# Tuning an antibody Fv against a DUF4339 domain

A binding site that mixes short helices, strands and loops poses several chemical problems at once. Its nonpolar side chains need cover, its charges need partners or water, and its exposed backbone offers hydrogen bonds only at particular angles. Here an antibody Fv meets such a site on a DUF4339 domain-containing protein from Stenotrophomonas. All structures and outcomes below are computed predictions, and none comes from an experiment.

Target sequence: MTQWYFHASAQADRIGPLDDPAARRYAQANPRALAWCQGMSGWTSIAEVPELQSGAPGMPHTPPPV

Starting Fv: VH: QVQLQESGPGLVKPSETLSLTCTVSGGSFKGKNIYWGWIRQPPGKGLEWIGSIYYTGYTYYNPSLKSRVTISVDTSKNQFSLKMNSMTAADTAVYYCARLKIVIIISPSPSFYAAFDYWGQGTLVTVSS VL: QSALTQPPSVSGAPGQRVAISCTGSSANIGAGNYVHWYQQLPRTAPKLLIYGNKNRPSGVPDRFSGSQSGTSASLVITGLQPEDEADYFCQSWDDSLSADVFGTGTKVTVL

Folding the sequences together gives this model.
Amino acid sequence: MTQWYFHASAQADRIGPLDDPAARRYAQANPRALAWCQGMSGWTSIAEVPELQSGAPGMPHTPPPV
Amino acid sequence: QVQLQESGPGLVKPSETLSLTCTVSGGSFKGKNIYWGWIRQPPGKGLEWIGSIYYTGYTYYNPSLKSRVTISVDTSKNQFSLKMNSMTAADTAVYYCARLKIVIIISPSPSFYAAFDYWGQGTLVTVSS
Amino acid sequence: QSALTQPPSVSGAPGQRVAISCTGSSANIGAGNYVHWYQQLPRTAPKLLIYGNKNRPSGVPDRFSGSQSGTSASLVITGLQPEDEADYFCQSWDDSLSADVFGTGTKVTVL
């Protein structure tokens, strides 16, 4: 259902669409990337997108949704 | 004005664990698009990024060091910490904490930059028997 | 080996122009990742000097300028002053290493 898109660097090429499992794998490999999906107001750092951070050590709990 | 101050022991024996803390004052610890980072510099040599942490606990590390490094936050004290296991003489360095400021650019196309805009004074850690 | 290479040293007389190169690759500067520059005075912490290839933070004199082309970047100091004697480091993100990488460093000597 959710289609995720990424920009891994300042390069213009967009990555995606990715489903949730693929997006989480991509975010873990590319921690500095910007992410977007429909319903988000703009391109957002992965640190601000808890849905993409599953299983990370040191995360106390999922932050509240925006 | 944001200020960062490293604290911890200056001498560590080989194979022991380094534990450092950085205390942040004069600014927002929980700032949007702000990471807190550790960088080290062996005497007379260049800079090596160790890892960075967001106030929520989201972390990412230099893959070359990841197996022996843990970075954590204590938001109630405006502090973040570094633990590095299995220290050797090659780990002797000045250890800096620093603020990584991310600026997101949306036009003409999405991009961002991330720069270390505030640094602590650094603390020398010597690994010696 | 460092992903970003700088000359070990450059020198100039007061008032002269010096340039410091930062040579990267398609995985960092060539991928479009921004370059930042740091000044490190003797026995002090680094200080952000240039960010986003060319922008100066408040308090940095306009005699410092940065540029980027292809896989390389350059820091130029015009009107060289004795207080500019320091080590200078470039920095960028490297996509293949998944790391922030710093340049090898350049010592600027003022003659």

Residues are numbered sequentially along each chain, without an antibody numbering scheme, and binder residues are marked VH or VL. Each candidate is compared with the parent sequence, the best design up to that point.

## VH Y54→M + T56→S

In CDR-H2, VH Y54 lies against target A47 and E48 and hydrogen-bonds to E48, while VH T56 grazes target A47 and P63. Consider mutating them to methionine and serine, which is predicted to worsen binding.

Methionine keeps both neighbours but has no hydroxyl for the bond, and serine makes no lasting contact. VH Y35 also loses its bond to target S45, although VH S109 gains one to the target A10 backbone. The net loss of contact may explain the result.

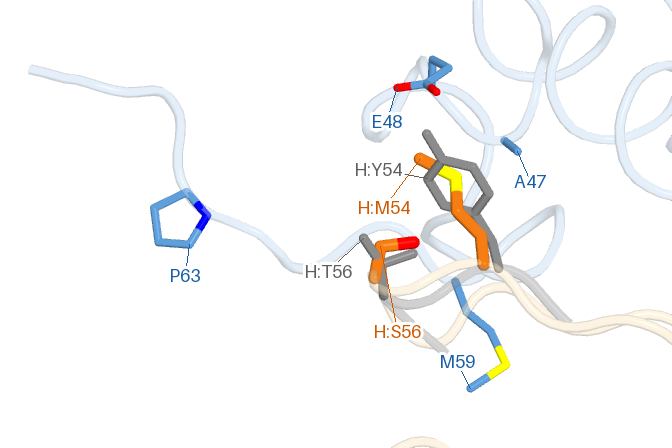
VH Y54→M + T56→S near target A47, E48 and P63, with old side chains gray, new ones orange and target residues blue. Only one of the repeated predictions is pictured each time, with dashes for its possible hydrogen bonds; the discussion ignores those that don't recur across predictions.

## VH N33→V + VL G30→P + VL S98→D

VH N33 brushes target S45 and E48, VL S98 brushes target A29, and VL G30 has no regular partner. By the model's reckoning, this candidate is a far weaker binder than the parent sequence.

No reliable complex emerges, so contacts cannot explain the loss. Replacing glycine with proline could distort CDR-L1, but any of the mutations may be responsible.

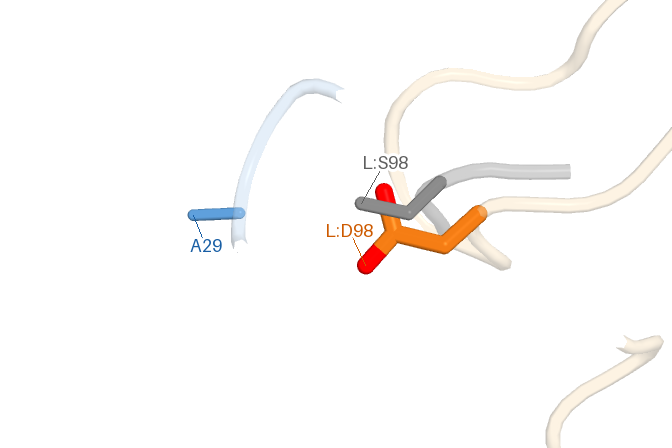
VL S98→D beside target A29.

## VH Y58→I + VL G32→Y

VH Y58 rests on target I46, A47 and Q53, while VL G32 just reaches target A10 and Q11. In the modelled complex, this pair of mutations sharply reduces affinity.

The binding geometry becomes uncertain. Isoleucine may cover less surface than the ring, or the added tyrosine may crowd the target loop.

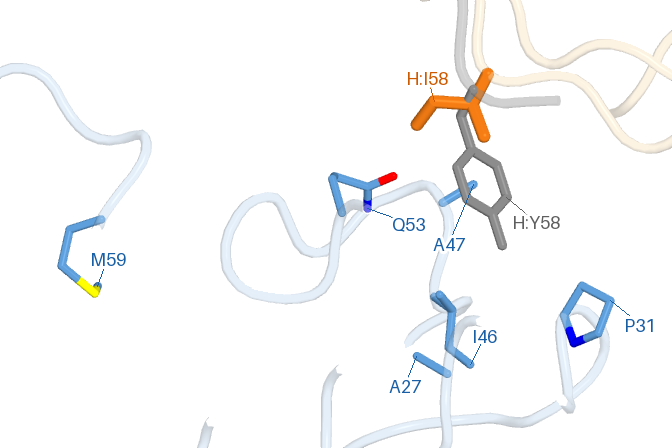
VH Y58→I with target residues including I46, A47 and Q53.

## VH G57→L + VH P110→D + VL Y34→L

VH G57 makes no sustained contact, VH P110 in CDR-H3 sits against target H7 and W43, and VL Y34 meets target A10. Consider these mutations together, which are expected to weaken binding.

VH L57 remains unengaged, VL L34 touches target A10 and Q11, and VH T56 gains a bond to the target A47 backbone. VH D110, however, leaves both target rings. A small charged group is plausibly a poor partner for them.

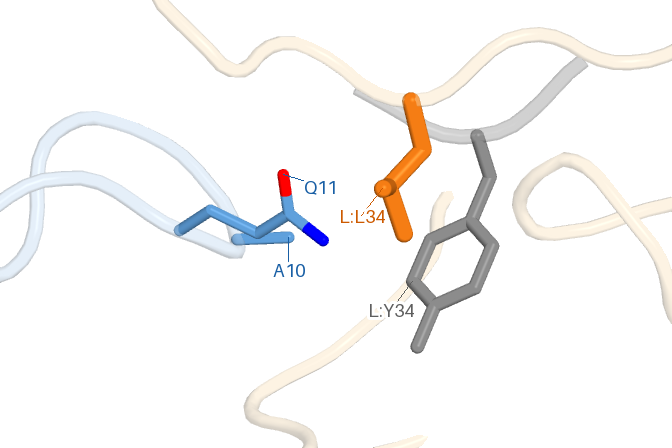
VL Y34→L beside target A10 and Q11.

## VH P110→L + VL D95→R

VH P110 contacts target H7 and W43, and VL D95 skims target S9. The model rates this candidate a stronger binder, and it becomes the parent sequence.

Leucine retains both rings and also reaches target L34. VL R95 has no stable partner, and VH S111 eases away from target A10. Together with the aspartate result, this suggests that VH 110 suits a nonpolar side chain, though the VL charge reversal may contribute.

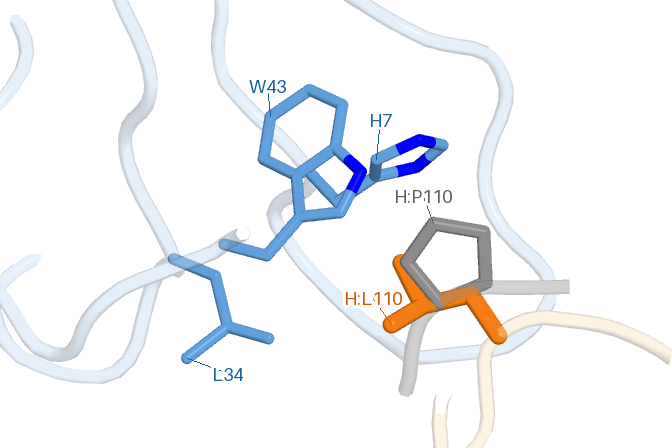
VH P110→L with target H7, L34 and W43.

## VH I106→E

VH I106, in CDR-H3, has no consistent contact with the target. For the bound Fv, mutation to glutamate is predicted to enhance affinity, and it is carried forward.

Glutamate lies along target G42 and W43 and hydrogen-bonds to the W43 backbone. Elsewhere, VH N33 gains a backbone bond to target E48, and VH L110 loses target L34. The benefit probably comes from giving an idle position the reach and the acceptor needed to engage exposed backbone.

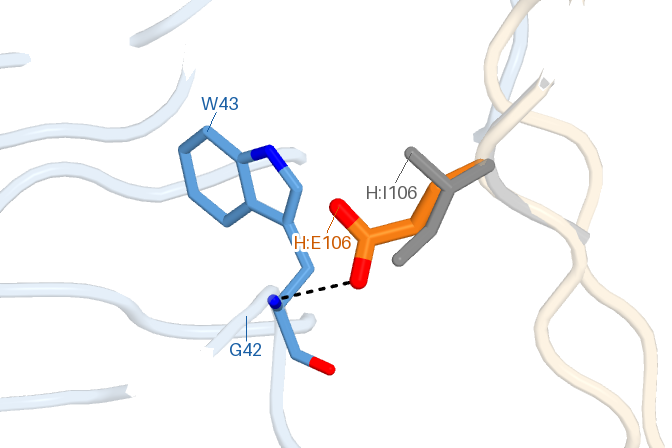
VH I106→E beside target G42 and W43.

## VH S111→G + VL D100→I

VH S111 lightly touches target A10, and VL D100 in CDR-L3 forms a salt bridge with target R32. Consider glycine and isoleucine here, which greatly worsen predicted binding.

The model cannot settle on an arrangement for the complex. Isoleucine cannot balance the arginine's charge, a likely cost, but glycine may also loosen CDR-H3.

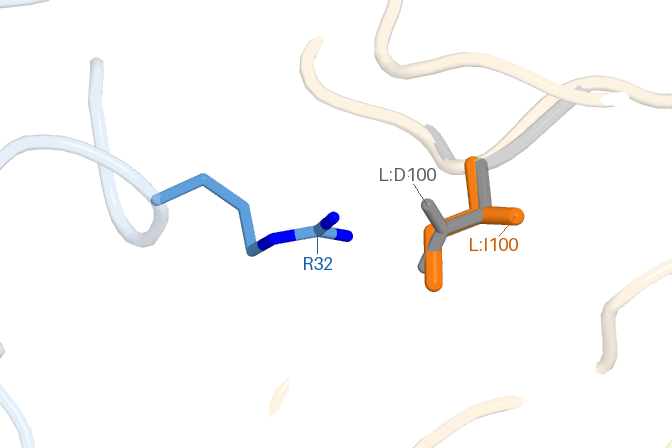
VL D100→I near target R32, superimposed on the pose of the parent sequence.

## VH K32→R + N33→K + I102→L

In CDR-H1, VH K32 leans on target E48, and VH N33 hydrogen-bonds to target S45 and, through its backbone, to E48. VH I102 grazes S45. As modelled, this candidate binds more strongly than the parent sequence and replaces it.

VH R32 forms a salt bridge with E48, while VH K33 and L102 make only glancing contacts. The asparagine's bonds disappear, as do the VH Y54 bond to E48 and the VH E106 contact with target G42. The new charge pair may outweigh these losses, although no candidate tests it alone.

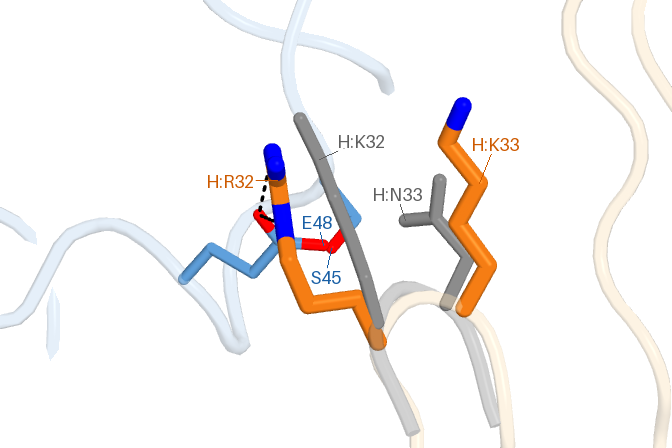
VH K32→R + N33→K near target S45 and E48.

## VH F112→L

VH F112 in CDR-H3 now nestles among target H7, S9, A10 and L34. In the computed complex, mutation to leucine lowers affinity severely.

Leucine holds only target L34. VH E106 also loses its hold on target W43, and the return of the VH Y54 bond to target E48 does not compensate. Hydrophobicity alone appears insufficient: the broad ring probably both spans this patch and positions the rest of the loop.

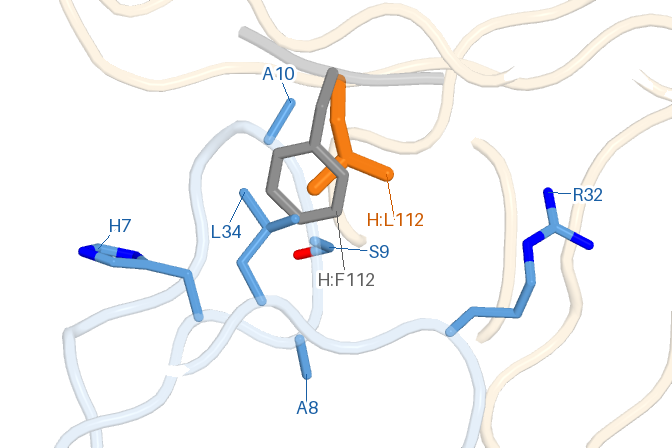
VH F112→L with target residues including H7, S9, A10 and L34.

## VH Y35→F + Y60→V

VH Y35 touches target A47 and hydrogen-bonds to target S45, while VH Y60 lies against target P31 and R32. Consider this pair of mutations, which is predicted to improve binding and so passes into the parent sequence.

Phenylalanine keeps A47 without the bond, and valine keeps only P31. The contacts do not explain the gain, but they suggest that neither tyrosine hydroxyl is essential.

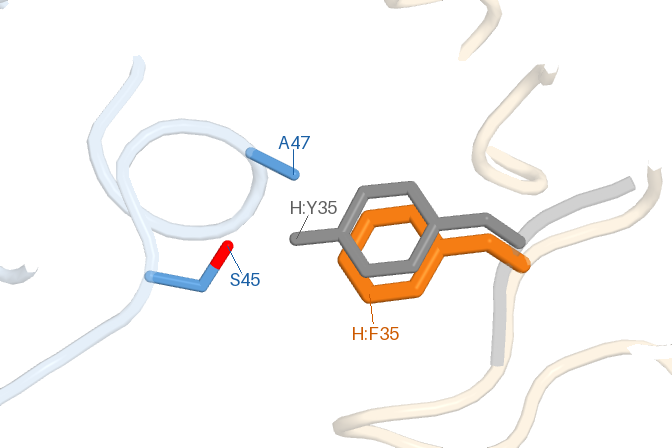
VH Y35→F beside target S45 and A47.

## VH Y58→V + E106→W

VH Y58 covers target I46, A47 and Q53, and VH E106 lies against target W43 and bonds to its backbone. By the model's estimate, this candidate is a much weaker binder than the parent sequence.

Valine no longer reaches I46. Tryptophan touches target G42 and W43 but lacks the hydrogen bond, while VH K33 gains a backbone bond to target E48. Either the lost cover or the lost acceptor could account for the decline.

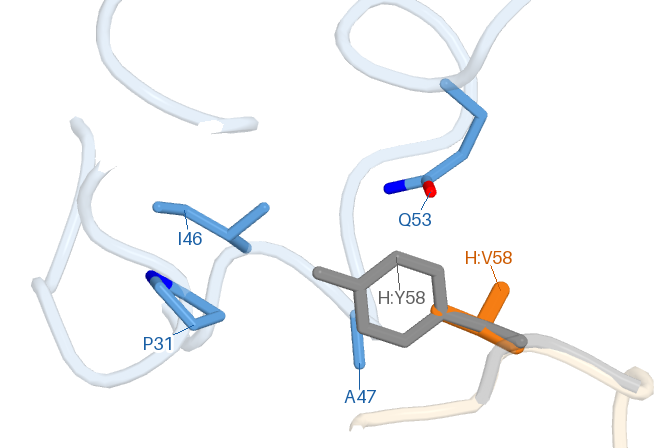
VH Y58→V with target P31, I46, A47 and Q53.

## VH L100→E + VL G32→H

VH L100 sits at the fringe of target R32, and VL G32 skirts target S9, A10 and Q11. For the complex, these mutations are predicted to reduce affinity.

Yet glutamate forms a salt bridge with R32, histidine touches and hydrogen-bonds to Q11, and VH K33 and L110 gain contacts too. The loss is not evident from these interactions. Stripping water from the new polar groups may cost more than their bonds repay.

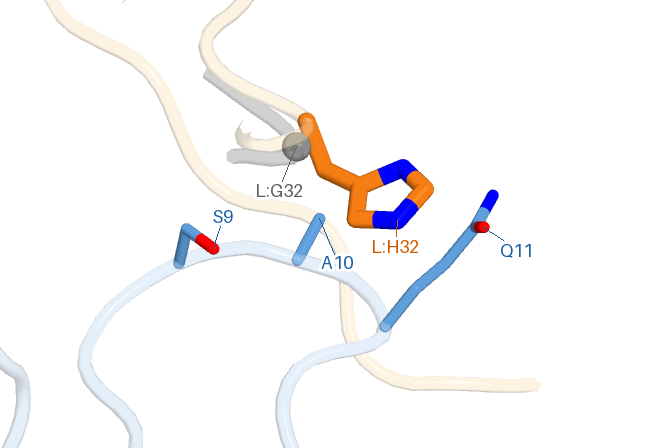
VL G32→H beside target S9, A10 and Q11.

## VH F112→W + VL G32→L

VH F112 spans target H7, S9, A10 and L34, while VL G32 only brushes the target's S9–Q11 loop. Consider enlarging both, which makes modelled binding far worse.

Tryptophan meets target S9, R32 and L34 but misses H7 and A10. VL L32 touches target A12 and makes backbone bonds with S9 and A10, while VL A31 loses its bond to S9 and VH E106 releases target W43. The extra bulk seems to rearrange the interface, though its source cannot be assigned to one mutation.

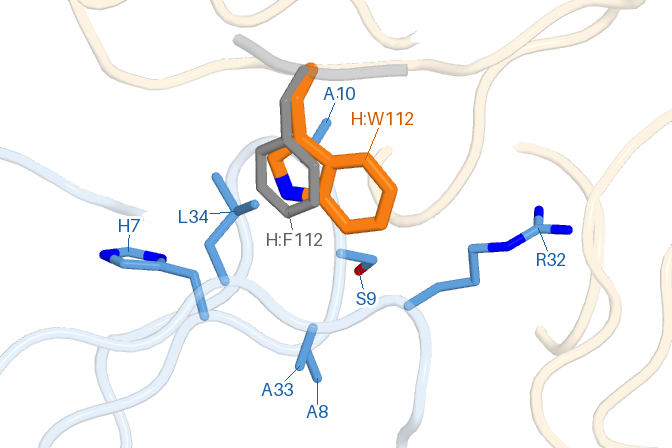
VH F112→W with target residues including H7, S9, R32 and L34.

## VH Y58→H + L102→A

VH Y58 lies over target I46, A47 and Q53, and VH L102 marginally contacts target L34 and S45. The model judges this candidate a far weaker binder than the parent sequence.

It yields no trustworthy placement. Histidine may be too small and polar for this surface. Isoleucine, valine and histidine at VH 58 all accompany large losses, which implicates the tyrosine, although each comes with another mutation.

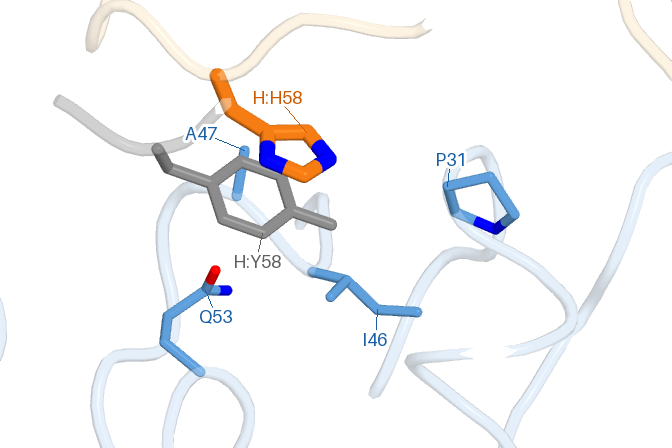
VH Y58→H with target P31, I46, A47 and Q53.

## VH Y54→H + T56→K + F112→R

VH Y54 contacts target A47 and E48, VH T56 grazes A47, and VH F112 covers target H7, S9, A10 and L34. In the predicted complex, these mutations together greatly diminish affinity.

The Fv has no well-defined position on the target. Losing the phenylalanine for a charged side chain is a likely cause, given the leucine result, but the CDR-H2 mutations may add to it.

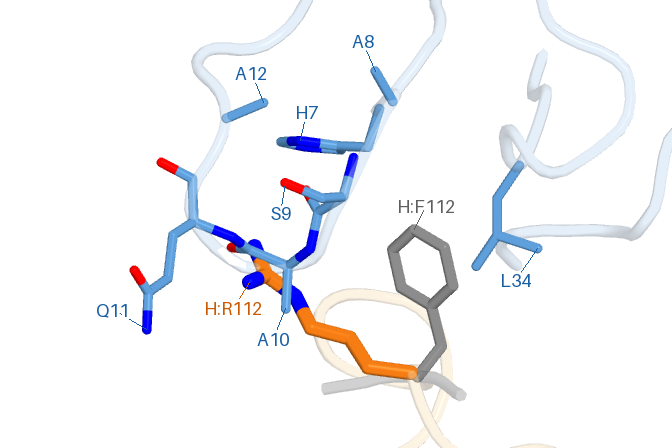
VH F112→R near target H7, S9, A10 and L34, superimposed on the pose of the parent sequence.

## VH F112→N + VL W93→L

VH F112 bridges target H7, S9, A10 and L34, and VL W93 in CDR-L3 rests against target P31 and R32. Consider removing both rings, which is expected to weaken binding greatly.

Asparagine keeps only L34, and leucine only R32. VH L110 and S111 pick up target L34 and A10, but VH E106 again leaves target W43. Its departure with leucine, tryptophan and asparagine at VH 112 suggests that phenylalanine helps organize CDR-H3.

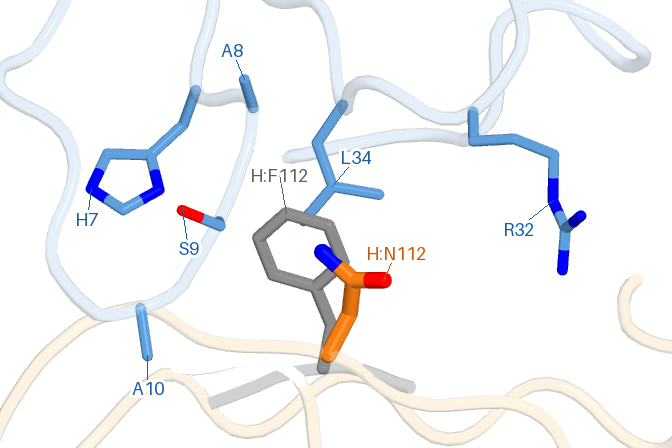
VH F112→N with target residues including H7, S9, A10 and L34.

## VH L102→T + E106→S

VH L102 brushes target L34 and S45, while VH E106 touches target W43 and bonds to its backbone. By the model's reckoning, this candidate binds more weakly than the parent sequence.

Neither new residue maintains a contact. VH K33 gains a salt bridge with target E48 and VH F112 reaches target A8, without making up the difference. Serine can hydrogen-bond but is probably too short to reach W43.

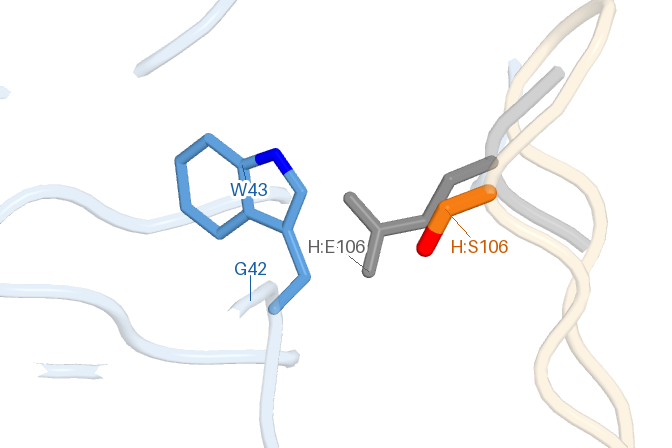
VH E106→S near target G42 and W43.

## VH F35→W + VL Y34→R

VH F35 sits against target A47, and VL Y34 against target A10. For the bound Fv, this pair of mutations lowers predicted affinity.

Tryptophan retains A47, but arginine only skims target A10 and Q11. VH K33 forms a salt bridge with target E48, while VH Y54 loses contact with it. The larger ring may displace its neighbour, or arginine may cover the alanine poorly.

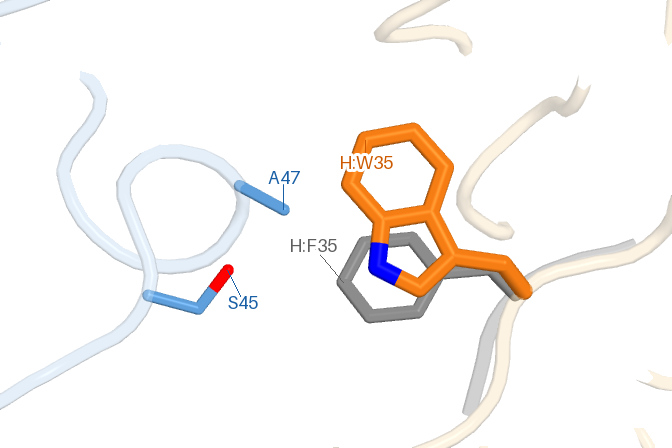
VH F35→W beside target S45 and A47.

## The resulting Fv and what the target favors

The best design carries VH K32→R + N33→K + Y35→F + Y60→V + I102→L + I106→E + P110→L, together with VL D95→R. It is predicted to bind far better than the starting Fv, with a confidently modelled interface.

Final Fv: VH: QVQLQESGPGLVKPSETLSLTCTVSGGSFKGRKIFWGWIRQPPGKGLEWIGSIYYTGYTVYNPSLKSRVTISVDTSKNQFSLKMNSMTAADTAVYYCARLKLVIIESPSLSFYAAFDYWGQGTLVTVSS VL: QSALTQPPSVSGAPGQRVAISCTGSSANIGAGNYVHWYQQLPRTAPKLLIYGNKNRPSGVPDRFSGSQSGTSASLVITGLQPEDEADYFCQSWDRSLSADVFGTGTKVTVL

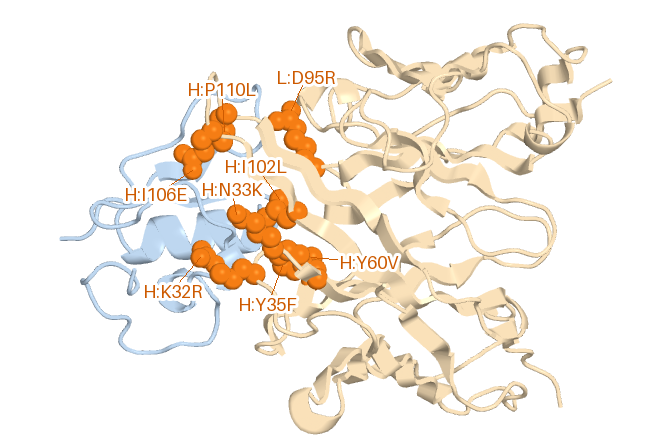
The whole final complex, with the target pale blue, the Fv pale orange and side chains that differ from the start as orange spheres.

The predictions favor phenylalanine at VH 112, across target H7, S9, A10 and L34, and glutamate at VH 106, reaching the target W43 backbone. These two preferences rest on single mutations. Nearby, nonpolar VH L110 covers target H7 and W43, and VH I104 meets target L34.

With less certainty, they favor aromatic cover around target A47 from VH F35, Y54 and especially Y58, with VH V60 and VL W93 against target P31. Opposite charges pair VH R32 with target E48 and VL D100 with target R32. At the target loop, VL Y34 covers A10 and the VL A31 backbone bonds to S9.

The predictions argue against replacing VH F112 or Y58, shortening VH E106, placing an acid at VH 110, removing the charge of VL D100 or enlarging VL G32. Added hydrogen bonds and salt bridges do not reliably help, and appear most useful when they leave the existing fit intact.